Target, a YozE SAM-like domain-containing protein from Vagococcus: MRNKSFHQFVQTKRNPKATDALATLAEEICQDSQFPRFSTEYNEISRYLEDSVNYVQSMDHFDVLWQQYEENT

Starting antibody Fv: VH: QVQLVQSGAEVKKPGSSVKVSCKASGGSFRRDLISWVRQAPGQGLEWMGGIFLVLDTINYAQKFQGRVTITADESTSTAYMELSSLRSEDTAVYYCARENIEPGKRFVIIVWGQGTMVTVSS VL: QSVLTQPPSVSGAPGQRVTISCTGGNSNIGAGNSIHWYQQLPGAAPKLLIYGNNKRPSGVPDRFSGSQSGTSASLAITGLQADDEADYYCQSYDIIKVKWFFGGGTQLTVL

The site is mostly helical and acidic, spanning target residues from D60 to N72, with F9, K13, L22, Y42 and the loop residue T73. Each chain is numbered sequentially, not by an antibody scheme. All structures and binding changes here are computed, and none has been checked by experiment. Each trial modifies the template, the best design so far.

## Trial 1

Problem: What do heavy-chain V54I, E99D and I101Y do? V54 rests on target D60, E99 hydrogen-bonds to Q67 near the like-charged E71, and I101 lies against D63 and Q67.

Solution: Predicted binding is weaker. No reliable pose emerges, so the cause stays open.

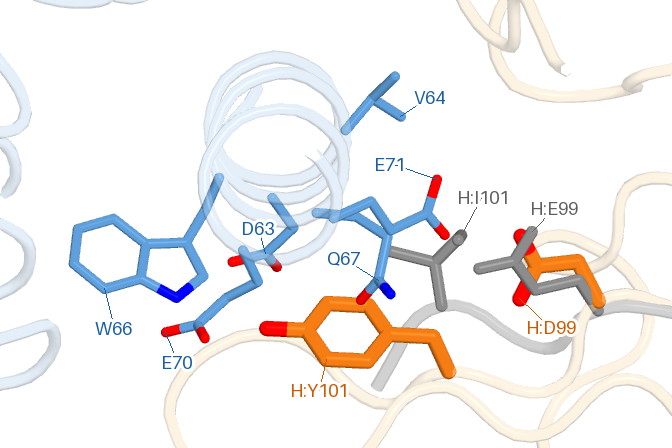
Heavy-chain I101Y and E99D overlaid on the template pose near D63, Q67 and E71, with old side chains gray, new ones orange and target residues blue. These views use one predicted model apiece and draw its polar contacts as dashes; the description keeps to bonds found in a majority of the models.

## Trial 2

Problem: How do heavy-chain F52G, L55I and G104S fare? F52 contacts target V64, L55 contacts L22 and V64, and G104 grazes Y42.

Solution: The modelled interface deteriorates, leaving the pose uncertain. Losing the ring may uncover hydrophobic V64, though that replacement is not tested alone.

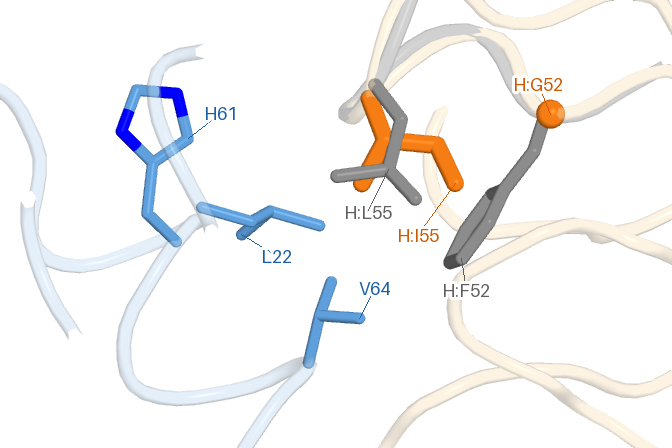
Heavy-chain L55I and F52G beside target L22, H61 and V64.

## Trial 3

Problem: What follows from light-chain H36N? This CDR-L1 histidine only brushes target E71.

Solution: It is expected to reduce affinity. The variant cannot be placed confidently, but the shorter asparagine may fall short of the carboxylate.

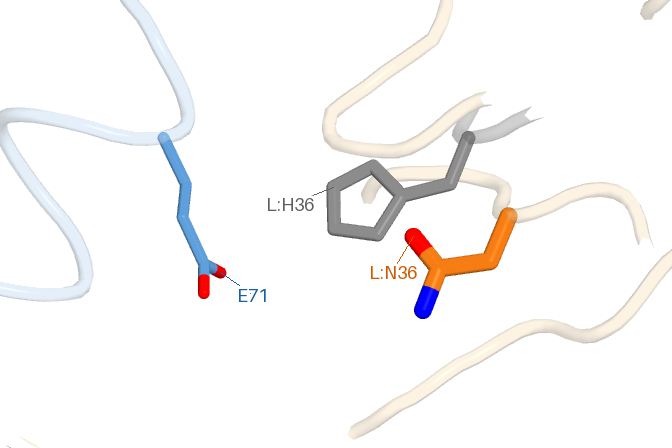
Light-chain H36N with target E71.

## Trial 4

Problem: What about heavy-chain F107L with light-chain S34R? F107 skims target Q67, while S34 hydrogen-bonds to N72 and the E71 backbone.

Solution: Predicted binding weakens, with no dependable pose. Arginine might be too long for serine's close-range bonds.

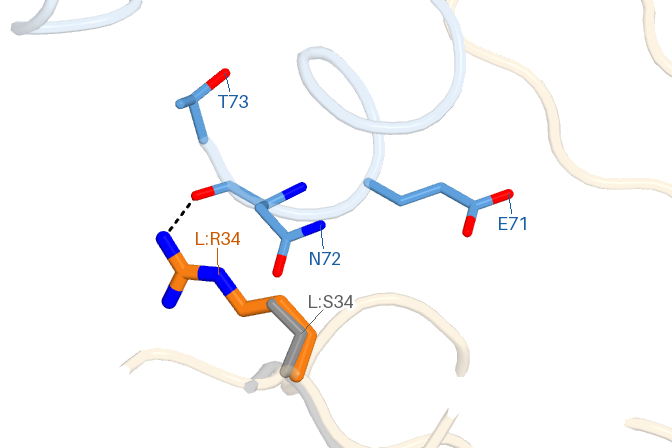
Light-chain S34R near target E71, N72 and T73.

## Trial 5

Problem: How do heavy-chain I101T and light-chain I96V affect the interface? I101 contacts target D63 and Q67, and I96 contacts L22 and Q68.

Solution: The modelled interface deteriorates sharply, and the pose is unresolved. Both side chains shrink, plausibly loosening two patches at once.

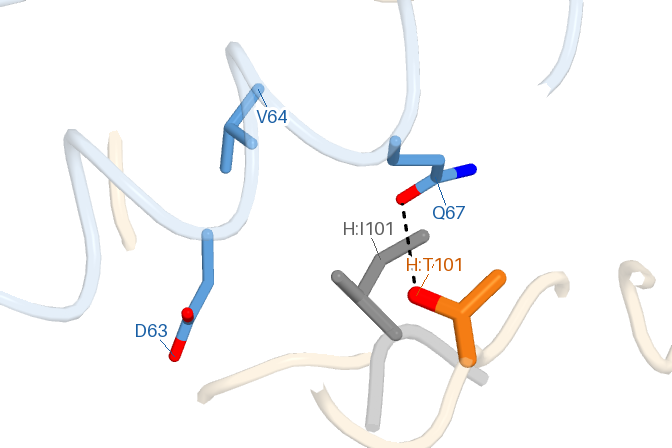
Heavy-chain I101T with target D63, V64 and Q67.

## Trial 6

Problem: What comes of heavy-chain P103K and light-chain I95L? P103 sits against target Y42 and D63, and I95 against Q67 and Q68.

Solution: The pair is expected to reduce affinity. Without a trustworthy pose, neither lysine's length nor leucine's different branching can be singled out.

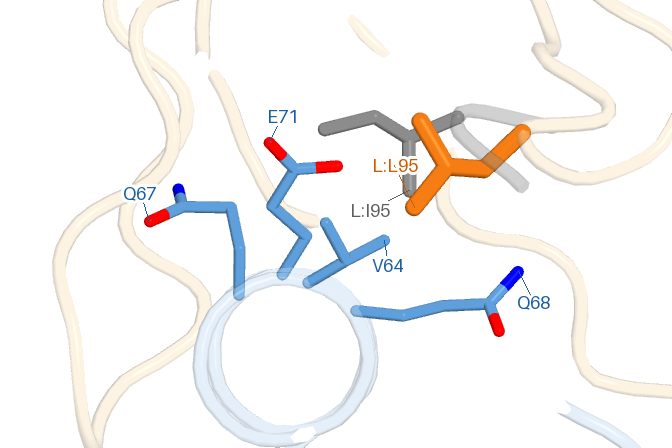
Light-chain I95L overlaid on the template pose near target V64, Q67, Q68 and E71.

## Trial 7

Problem: What do light-chain S34F and D94Y change? S34 hydrogen-bonds to target N72 and the E71 backbone, and D94 to Q68.

Solution: Predicted binding is weaker and the placement unclear. Large rings probably fit poorly where small polar groups made bonds.

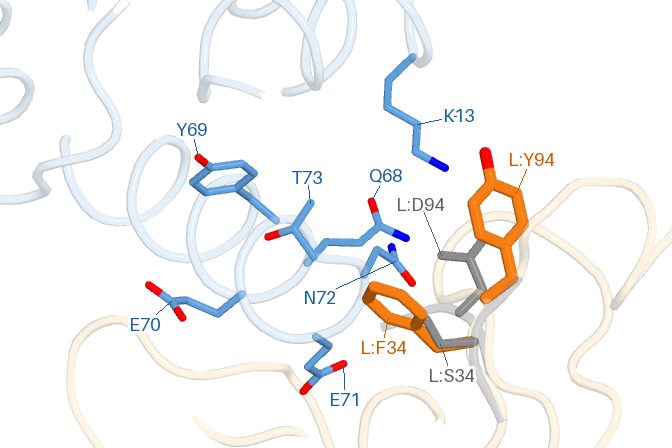
Light-chain S34F and D94Y overlaid on the template pose near target Q68, E71 and N72.

## Trial 8

Problem: How does light-chain Y93S fare? This CDR-L3 tyrosine lies against target E71.

Solution: The modelled interface deteriorates. No firm pose results, although serine may simply leave too much space unfilled.

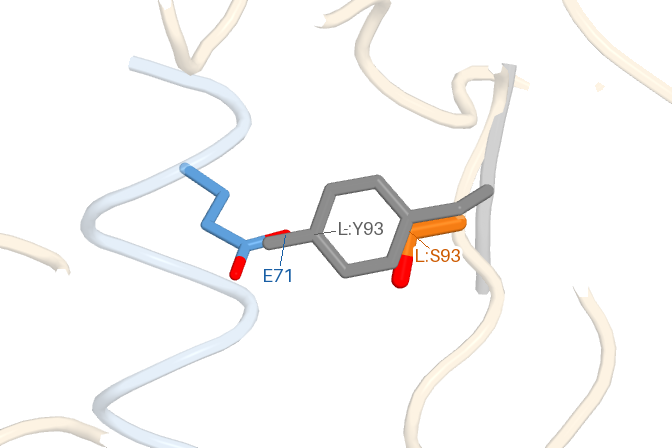
Light-chain Y93S beside target E71.

## Trial 9

Problem: What follows from heavy-chain E99L and P103G in CDR-H3? E99 hydrogen-bonds to target Q67 close to E71, and P103 contacts Y42 and D63.

Solution: Predicted binding is stronger, and this becomes the template. L99 makes no lasting contact, and G103 only grazes proline's partners. The backbones of light-chain A31 and G32 gain hydrogen bonds to target N72 and T73, respectively. Light-chain S34 and D94 lose their bonds to N72 and Q68, and heavy-chain V108 leaves E71. Relieved charge repulsion, a more flexible loop, or both could explain the gain.

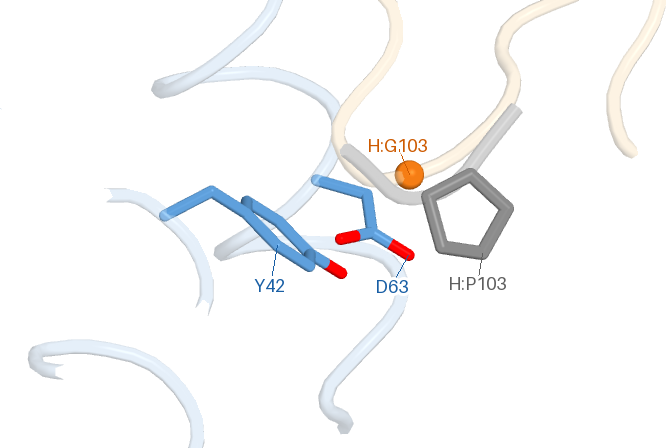
Heavy-chain P103G with target Y42 and D63.

## Trial 10

Problem: What about light-chain H36Y and N53Q? H36 now hydrogen-bonds to target E71, while N53 brushes T73.

Solution: These replacements are expected to reduce affinity. Y36 holds no stable contact, Q53 skims E71, and the backbone bonds from light-chain A31 and G32 disappear. Together with H36N, this suggests that histidine suits E71 particularly well.

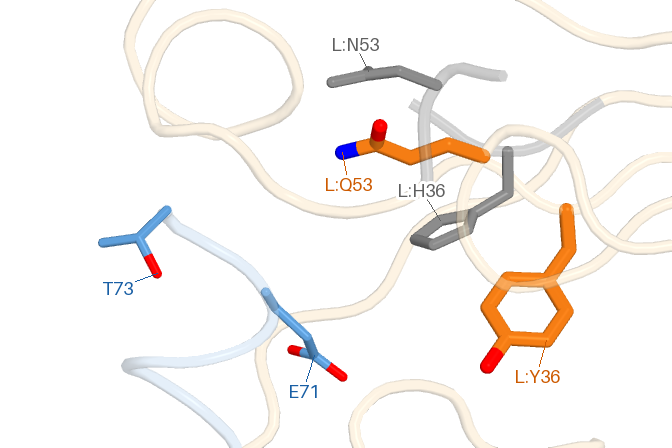
Light-chain H36Y and N53Q near target E71 and T73.

## Trial 11

Problem: What do heavy-chain I58T, E102Q and R106K do? I58 has no consistent target contact, and E102 grazes Q67. R106 lies against target E70 and forms a salt bridge with it, but is also near the positive R2.

Solution: The modelled interface improves, giving a new template. Q102 gains a backbone hydrogen bond to Q67, K106 only skims E70, and T58 stays uninvolved. Light-chain G32 loses its bonds to T73. Removing an acid near an acidic helix and easing repulsion from R2 may outweigh the lost salt bridge, but the contributions cannot be separated.

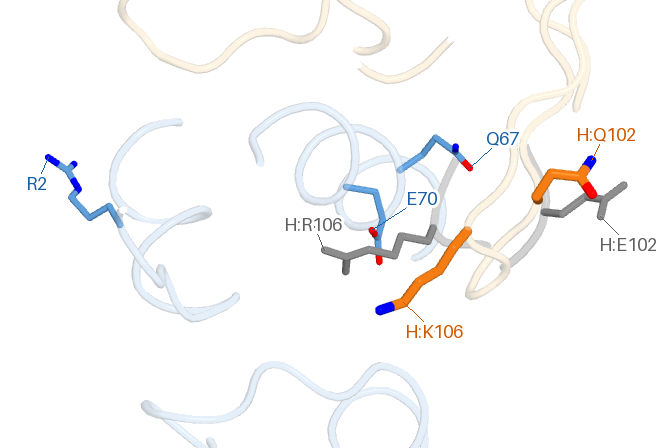
Heavy-chain R106K and E102Q with target R2, Q67 and E70.

## Trial 12

Problem: How do heavy-chain G104F and light-chain I96L fare? G104 brushes target Y42 and W66. I96 contacts L22 and Q68, with a backbone hydrogen bond to Q68.

Solution: Predicted binding is weaker. Yet F104 settles against Y42, L96 keeps isoleucine's contacts and adds K13 and L65, and heavy-chain K106 meets E70. These gains do not explain the result, though the loop may need glycine's flexibility at 104.

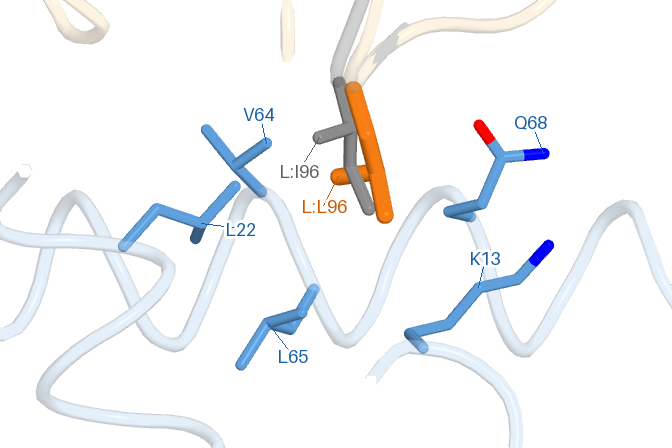
Light-chain I96L among target K13, L22, V64, L65 and Q68.

## Trial 13

Problem: What comes of heavy-chain V54G? This CDR-H2 valine rests on target D60.

Solution: The modelled interface deteriorates. G54 merely grazes H61, although light-chain G32 regains its bonds to T73. Valine's fit against D60 appears to matter more than those bonds.

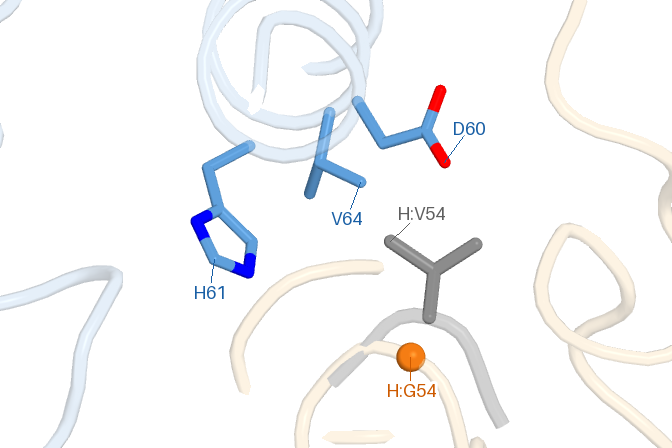
Heavy-chain V54G near target D60, H61 and V64.

## Trial 14

Problem: What follows from heavy-chain V54N and I101M? V54 contacts target D60, and I101 contacts D63 and Q67.

Solution: They are expected to reduce affinity greatly, and no credible pose is found. Both positions may need their compact, branched hydrophobic shapes.

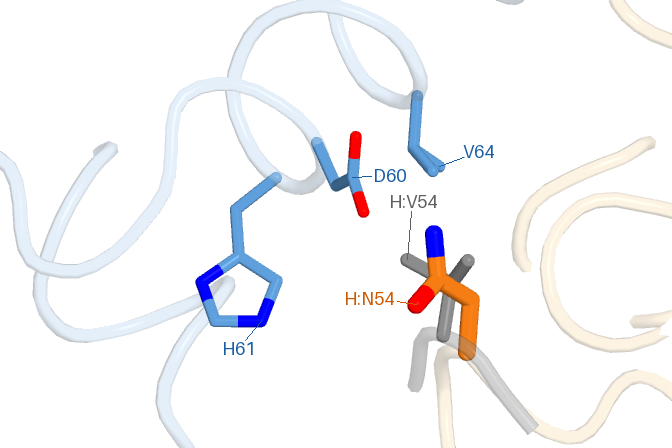
Heavy-chain V54N beside target D60, H61 and V64.

## Trial 15

Problem: What does light-chain Y93E do? Y93 now both lies against target E71 and hydrogen-bonds to it.

Solution: Predicted binding is stronger, and the replacement is kept. E93 sits near the like-charged E71, while light-chain I96 gains contact with L65. A small repositioning of CDR-L3 is possible, but the local contacts do not explain why glutamate helps where serine does not.

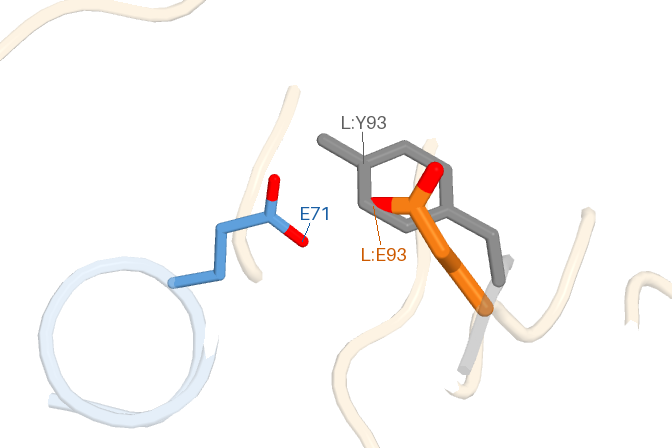
Light-chain Y93E with target E71.

## What the target wants

The best design overall is: VH: QVQLVQSGAEVKKPGSSVKVSCKASGGSFRRDLISWVRQAPGQGLEWMGGIFLVLDTTNYAQKFQGRVTITADESTSTAYMELSSLRSEDTAVYYCARLNIQGGKKFVIIVWGQGTMVTVSS VL: QSVLTQPPSVSGAPGQRVTISCTGGNSNIGAGNSIHWYQQLPGAAPKLLIYGNNKRPSGVPDRFSGSQSGTSASLAITGLQADDEADYYCQSEDIIKVKWFFGGGTQLTVL

It carries heavy-chain I58T, E99L, E102Q, P103G and R106K, plus light-chain Y93E. Its predicted binding is much stronger than at the start, with moderate confidence in the modelled interface.

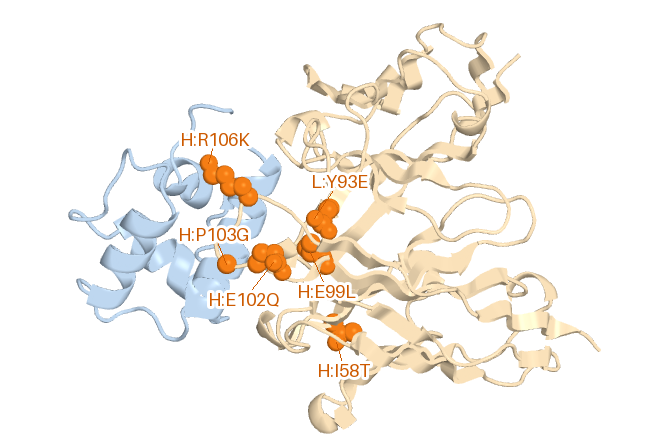
The final complex, with the target pale blue, the binder pale orange and changed side chains as orange spheres.

The predictions favor keeping the hydrophobic contacts. Heavy-chain F52 and L55 cover target V64, with L55 also reaching L22, while V54 rests on D60 and I101 on D63 and Q67. Light-chain I95 meets Q67 and Q68, and I96 meets K13, L22, L65 and Q68.

Polar anchors complete the interface. Heavy-chain R31, never varied, forms salt bridges with D60 and D63, and the Q102 backbone bonds to Q67. On the light chain, H36 bonds to E71, while the small S34 and the G32 backbone bond to N72.

The predictions also lean toward neutral residues at heavy-chain 99 and 102 and glycine at 103 and 104, although these were only tested in combinations. Light-chain E93 is favored despite its charge, so acids are not excluded everywhere. Avoid bulk at light-chain 34, serine at light-chain 93, and the replacements tried at light-chain 36 and heavy-chain 54 and 101, even the seemingly conservative ones.